The target was a DUF2190 family protein from Alphaproteobacteria.

Target sequence: MLGDDGLPQQLQSGDAISVPTNAPSLRPAINGESVAIPFGTPVYASTGTGVKRGQANAKATAKIIGLVYDANVAAGATGSVAQGGILTGTTAQWDTVAGTTGGLAFGTYYFLDAANPGKLTATAPTTAGQVNVCVGSALSSTELEVDIELPILL

Starting minibinder sequence: SEELLLRFLRRLNKKGTFFRVPEKDAKEIEKFIERLVKNGSIKLTNTYRDGDEVWYELELVKFD

Here is the predicted structure of the unmutated complex.
């Protein structure tokens, strides 16, 4: 698992990489949903084309490949998903996807939610039949270090 | 607790090694461990005595 995310190292802003940066590792992905998906949405690679909102209630929908980087990706549009690095959003954006108030909680791990598609939660799933997927940990109210772990069927 | 076991399993996800659990701790979450073994998420790869304690070795099984 270590060091093999399948993406080239890249930074989009600043044009040069002479020191480590906070920029996330991004992969392009088509939104395969019939609705828009917002920033931070955990997604899995669906059959056919594109990604769909992940949910920790089934093995197939819990195989998360990244979190949406864009503020919003319209249905059928191409956006970017973060597979690593530090994903930075507003507190409002994190509140929307993670159900928080005032952004992420420093030092807290976040998991794929089992109850609602395309959501994160700080409450680790342990219920039989659900899936435990850690997607990363908060470095501040606005910064999630993305580190998507393989799912554990419960 | 179940969350502690899950935290150790996440570490195995990264390292690919076995995780040891003393029997006394395993008994507190025995039904959880049994469920994960039955559904294939973990394997009980060894049970052995080390001093006065019995230990279980657990391996995380990745699903596709």

All structures and changes in binding described here were predicted by computation, and none was measured.

Trial 1 made the binder edits R10M and R35E. The variant looked like a worse binder in prediction than the reference, meaning the best design so far, here the starting one. In helix 1, R10 had formed a salt bridge with target E149, whereas the uncharged M10 lay against target Y109 and F111. In helix 2, E35 gave up the arginine's contact with target A128. The binder shifted, and its N39 lost a hydrogen bond to the backbone of target L154. Neither edit was kept.

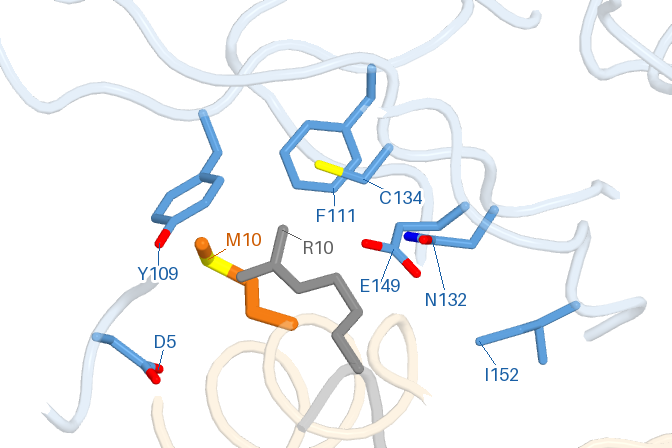
R10M near target Y109, F111 and E149, with the old side chain gray, the new one orange and target residues blue. Here and below, any dashes link polar atoms that lie close in one sampled model; the discussion ignores those that don't recur across predictions.

Trial 2 tried R10H and R35F. Carrying these, the binder was predicted to attach much less firmly, and both were dropped. The arginines that had met target E149 and A128 were gone, but the variant could not be placed reliably, leaving its contacts unknown.

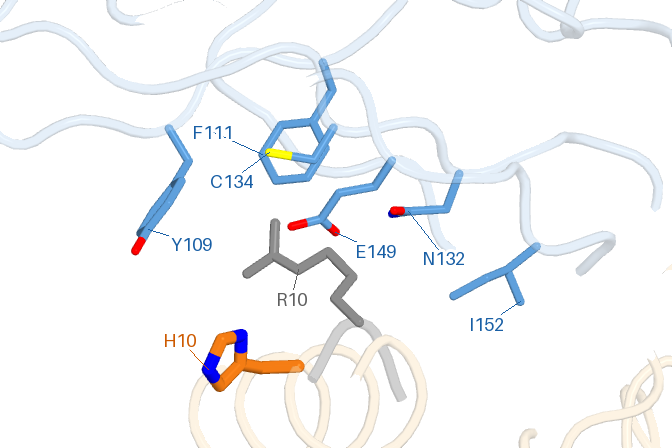
R10H laid onto the reference pose, near target Y109, F111 and E149.

Trial 3 introduced K14R and L60K. Predicted recognition of the target improved, and this variant became the reference. In strand 3, L60 had rested on target I152. K60 preserved that contact, packed against target L150, hydrogen-bonded to its backbone and formed a salt bridge with target E149. Lysine's hydrocarbon stem and charged tip plausibly suited this mixed surface, though its effect was not separated from that of R14, which grazed target Y109. Elsewhere, binder L5 and L6 reached target T126 and binder N13 hydrogen-bonded to target N132, while binder R10 lost its salt bridge and helix 2 lost some packing.

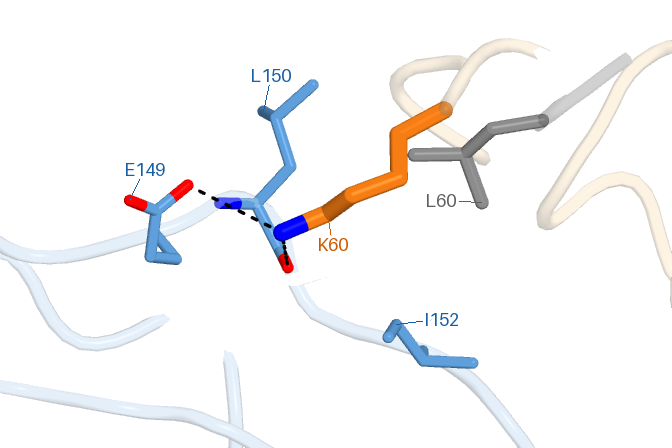
L60K beside target E149, L150 and I152.

Trial 4 combined S41N and F63L, both in loops. The modelled variant looked like a far worse binder than the reference and was set aside. N41 retained serine's hydrogen bond to the backbone of target L153 and added packing there. L63 still touched target K59, P151 and L153, but no longer target K63. These modest differences did not explain so large a decline.

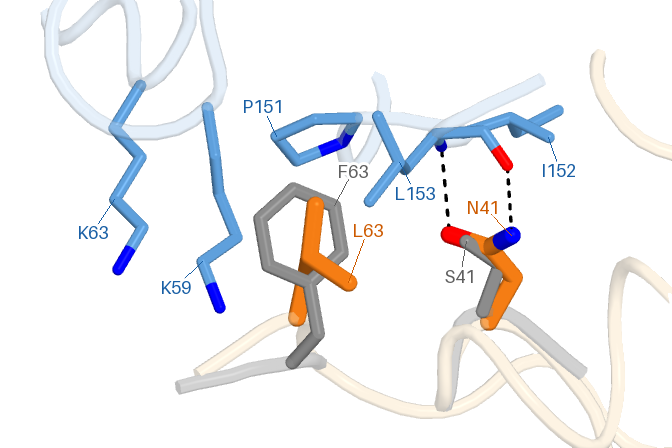
F63L and S41N among target K59, K63, P151, I152 and L153.

Trial 5 made I42V and K60Q. With them, the binder was expected to attach much less firmly, so the reference stood. Binder position 42, in strand 2, had no lasting target contact in either form. Q60 retained only packing on target L150, and the salt bridges from both binder K60 and K15 to target E149 disappeared. Losing the positive charge beside that glutamate was the likelier cause.

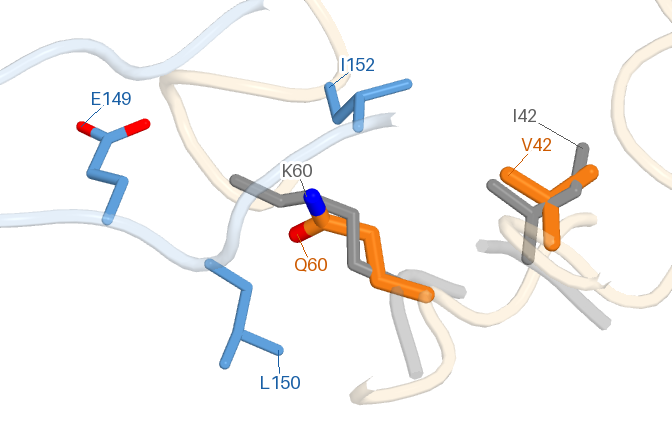
K60Q and I42V, shown with target E149, L150 and I152.

Trial 6 paired R35V with F63E. Computed recognition of the target was far poorer than in the reference, and neither edit was kept. R35 had only brushed the target, while F63 had nestled among target K59, K63, P151 and L153. No dependable arrangement emerged for the variant, but that patch may have needed a nonpolar partner despite its lysines.

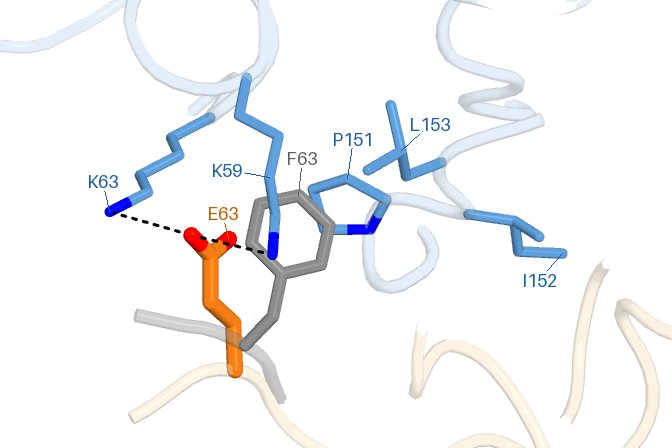
F63E near target K59, K63, P151 and L153.

Trial 7 tested L36H and D64Q. In prediction, the variant looked like a much worse binder and was discarded. L36, in helix 2, had leaned on target I152, and the backbone of D64 had hydrogen-bonded to target K63. The edits made a hydrophobic contact residue polar and removed a negative charge near target lysines. Either could have mattered, and the variant's placement was too uncertain to tell.

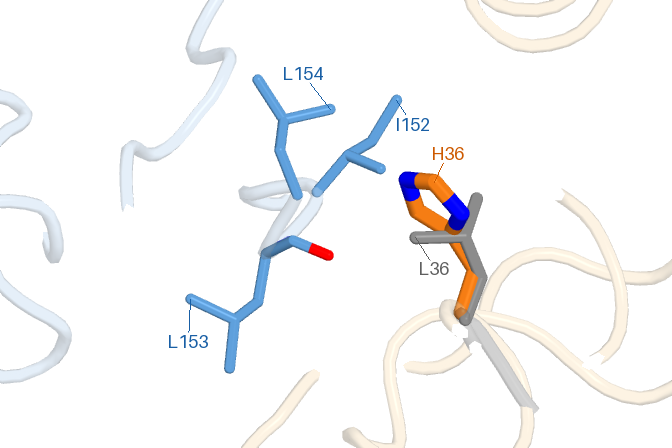
L36H overlaid on the reference pose, with target I152, L153 and L154.

Trial 8 put L9K and N13I into helix 1. Carrying both, the binder was predicted to hold on far less firmly, and the reference was unchanged. L9 had packed against target I152 and L154, and N13 had hydrogen-bonded to target N132. No trustworthy complex resulted, perhaps because a charge now faced nonpolar side chains while isoleucine could not replace the amide's hydrogen bond.

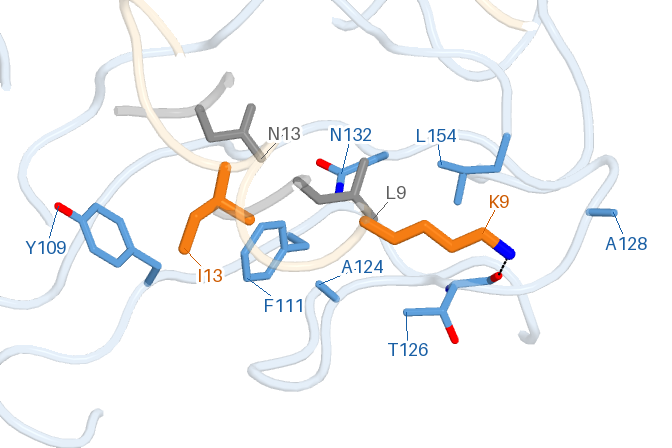
L9K and N13I, with target residues including T126, N132 and L154.

Trial 9 brought together R10A, V21A and F63I. Predicted recognition improved over the reference, and all three were carried forward. Binder positions 10 and 21 made no persistent target contact before or after. I63 met the same target residues as phenylalanine had, K59, K63, P151 and L153, so an aromatic ring appeared unnecessary. Binder N13 gained packing on target E149, but the contacts did not single out any edit as responsible.

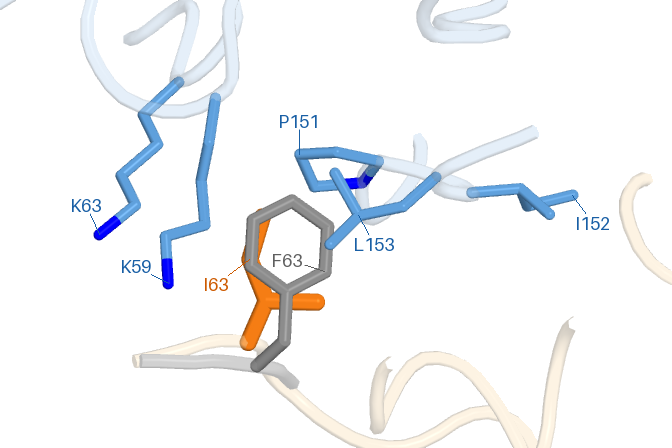
F63I among target K59, K63, P151 and L153.

Trial 10 made T45F and I63L. The modelled variant looked like neither a better nor a worse binder, so the reference stayed. Binder position 45, in strand 2, remained out of steady contact. L63 lost touch with target K63, binder R14 with target Y109, and binder K15 its salt bridge to target D147. Leucine thus seemed tolerable here, casting suspicion on S41N in trial 4, although the backgrounds differed.

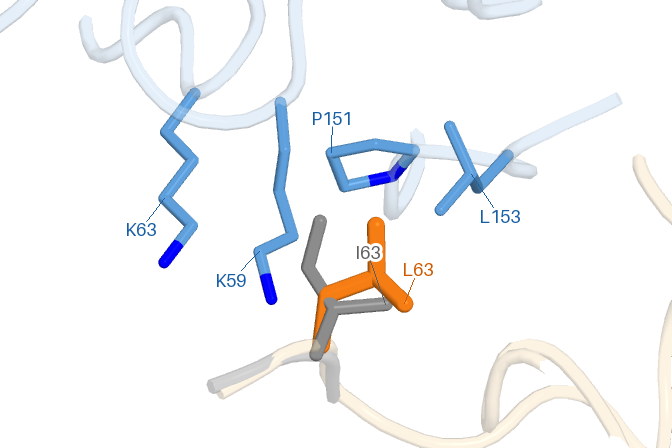
I63L beside target K59, K63, P151 and L153.

Trial 11 tried L5S and N39W. With these edits, the binder was expected to attach far less firmly, and both were dropped. L5 had rested on target T126, and N39, in helix 2, had packed against target L153 and hydrogen-bonded to its backbone. The new contacts could not be established, but serine offered less nonpolar surface, and tryptophan may have been too bulky to stand in for the amide.

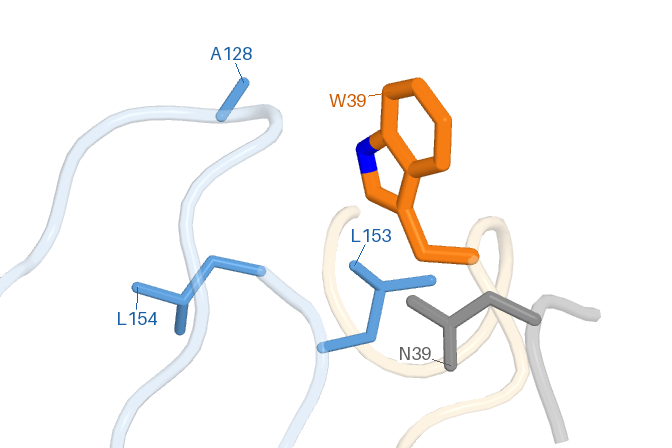
N39W near target A128, L153 and L154.

Trial 12 combined N13Q, I63F and D64N. Computed recognition was much poorer than in the reference, which was retained. The longer Q13 lost the hydrogen bond to target N132 and only skimmed target C134 and E149. F63 lacked isoleucine's contact with target L153, and the backbone hydrogen bond of binder position 64 moved from target K63 to K59. Binder E2 gained a hydrogen bond to target T126, but binder K15 lost its salt bridges to target D147 and E149, and binder K60 its hydrogen bond to target L150. Disruption of this polar network was a plausible cause.

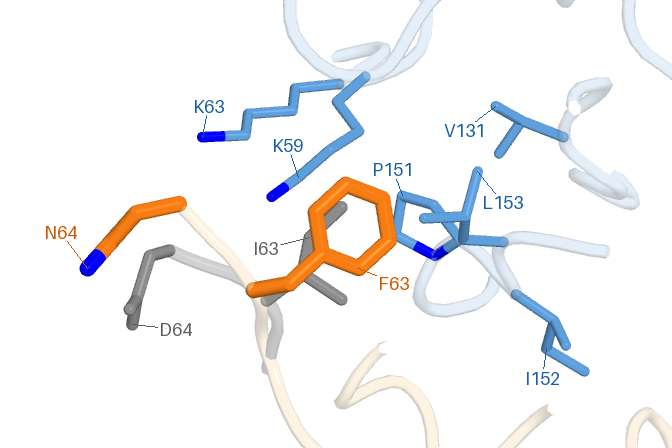
I63F and D64N with target K59, K63, P151 and L153.

Trial 13 introduced L9I, R35K and K60E. The variant looked like a far worse binder in prediction and was not kept. L9 had contacted target I152 and L154, R35 had been marginal, and K60 had paired with target E149. Repulsion between that glutamate and the new E60 seemed likely, but with three edits and no reliable binding geometry, this remained an inference.

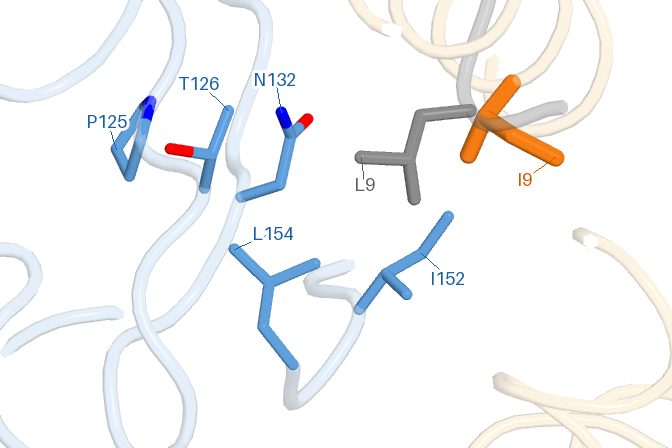
L9I near target T126, N132, I152 and L154.

Trial 14 made L9V, N13Q and K15H. Carrying them, the binder was predicted to attach much less firmly, and the reference stood. Its position on the target was unresolved. Valine may have fallen short of target I152 and L154, glutamine may have fitted poorly at target N132, and a mostly neutral histidine would be a weak substitute for the loop lysine that had bridged target D147 and E149.

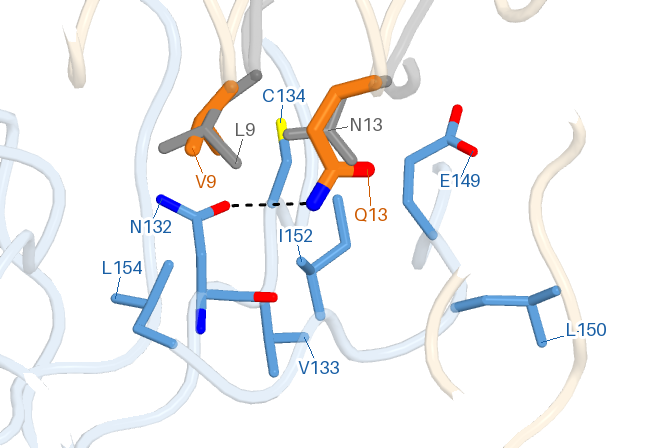
N13Q and L9V with target N132, C134, E149, I152 and L154.

Trial 15 paired L5I with V61K. Predicted recognition of the target improved, and the variant became the reference. I5, in helix 1, sat against target T126 as leucine had, and K61, in a loop, made only glancing contact with target L150, like valine before it. The contacts did not account for the gain.

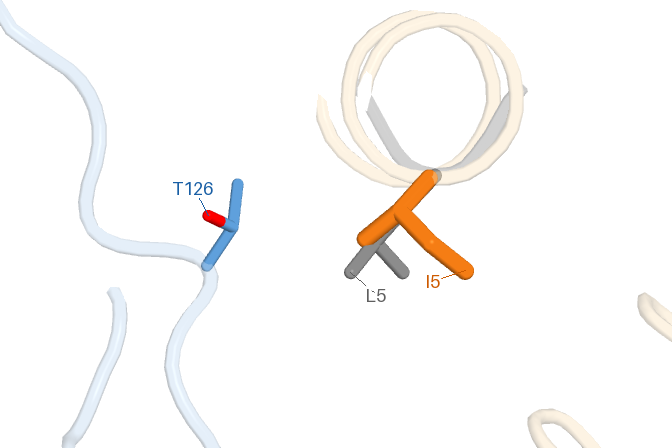
L5I beside target T126.

Trial 16 tested N13K and K62F. The modelled variant looked like a much worse binder than the reference and was set aside. F62 lay against target L150 just as the loop lysine had. K13 still touched target C134 and E149 but lacked the hydrogen bond to target N132. As in trial 12, binder K15 lost its salt bridges and binder K60 its hydrogen bond to the target backbone, suggesting that N13 helped organize those contacts.

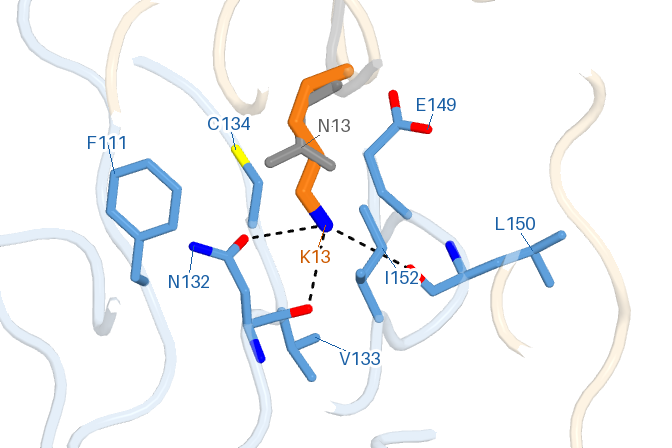
N13K near target N132, C134, E149 and L150.

Trial 17 combined S41N, K60Q and D64N. With these, the binder was expected to attach far less firmly, and none was adopted. N41 preserved the hydrogen bond to the backbone of target L153. Q60 lost the salt bridge to target E149 and the hydrogen bond to target L150, and scarcely reached that leucine or target I152. Binder I63 and N64 both lost contact with target K63. Every edit here had appeared in another sharply weaker prediction, so none could be blamed alone.

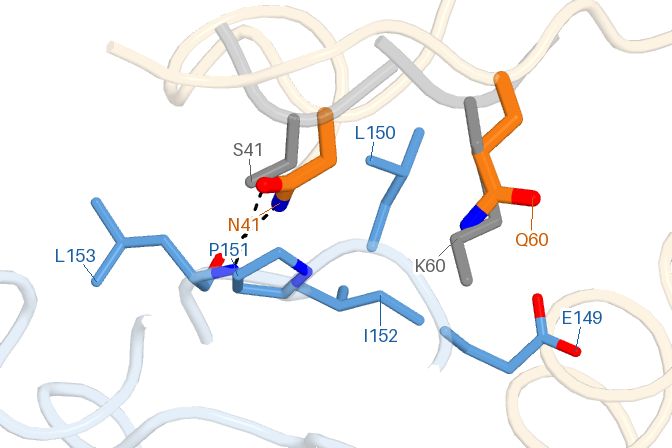
S41N and K60Q with target E149, L150, I152 and L153.

The best design overall came from trial 15 and carried L5I, R10A, K14R, V21A, L60K, V61K and F63I. It was predicted to bind far better than the starting design, and its interface was modelled with confidence.

Final sequence: SEELILRFLARLNRKGTFFRAPEKDAKEIEKFIERLVKNGSIKLTNTYRDGDEVWYELEKKKID

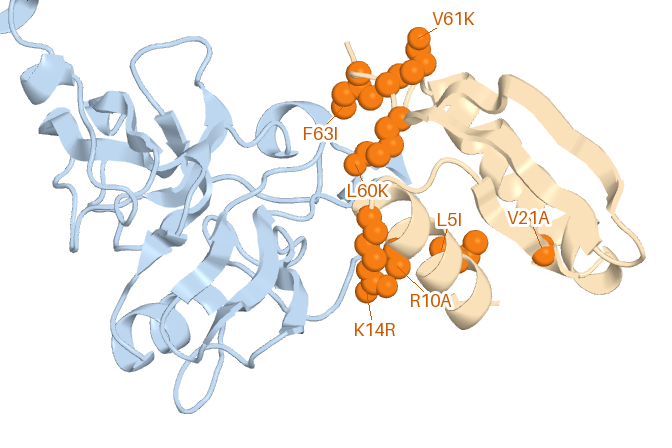
The whole final complex, with the target pale blue, the binder pale orange and side chains that differ from the start as orange spheres.

The predictions favored a binder that covered the target's C-terminal stretch, L150 to L154, with nonpolar side chains while hydrogen-bonding to its backbone. Binder L9, L12, F32 and L36 supplied packing on target I152 and L154, and the small polar N39 and S41 engaged the backbone of target L153. Binder position 63 suited a hydrophobic residue such as isoleucine or leucine, with D64 next to target K59 and K63, while aliphatic residues at binder positions 5 and 6 covered target T126.

The favored polar contacts were lysine at binder position 60 for target E149 and L150, lysine at 15 for target D147 and E149, and asparagine at 13 for target N132. The predictions argued against neutralizing or reversing the charge of binder K60, replacing binder N13, putting charged or polar residues at binder positions 9, 36 or 63, and enlarging binder N39 or S41. Because edits were always tried in combination, each of these preferences remained an inference.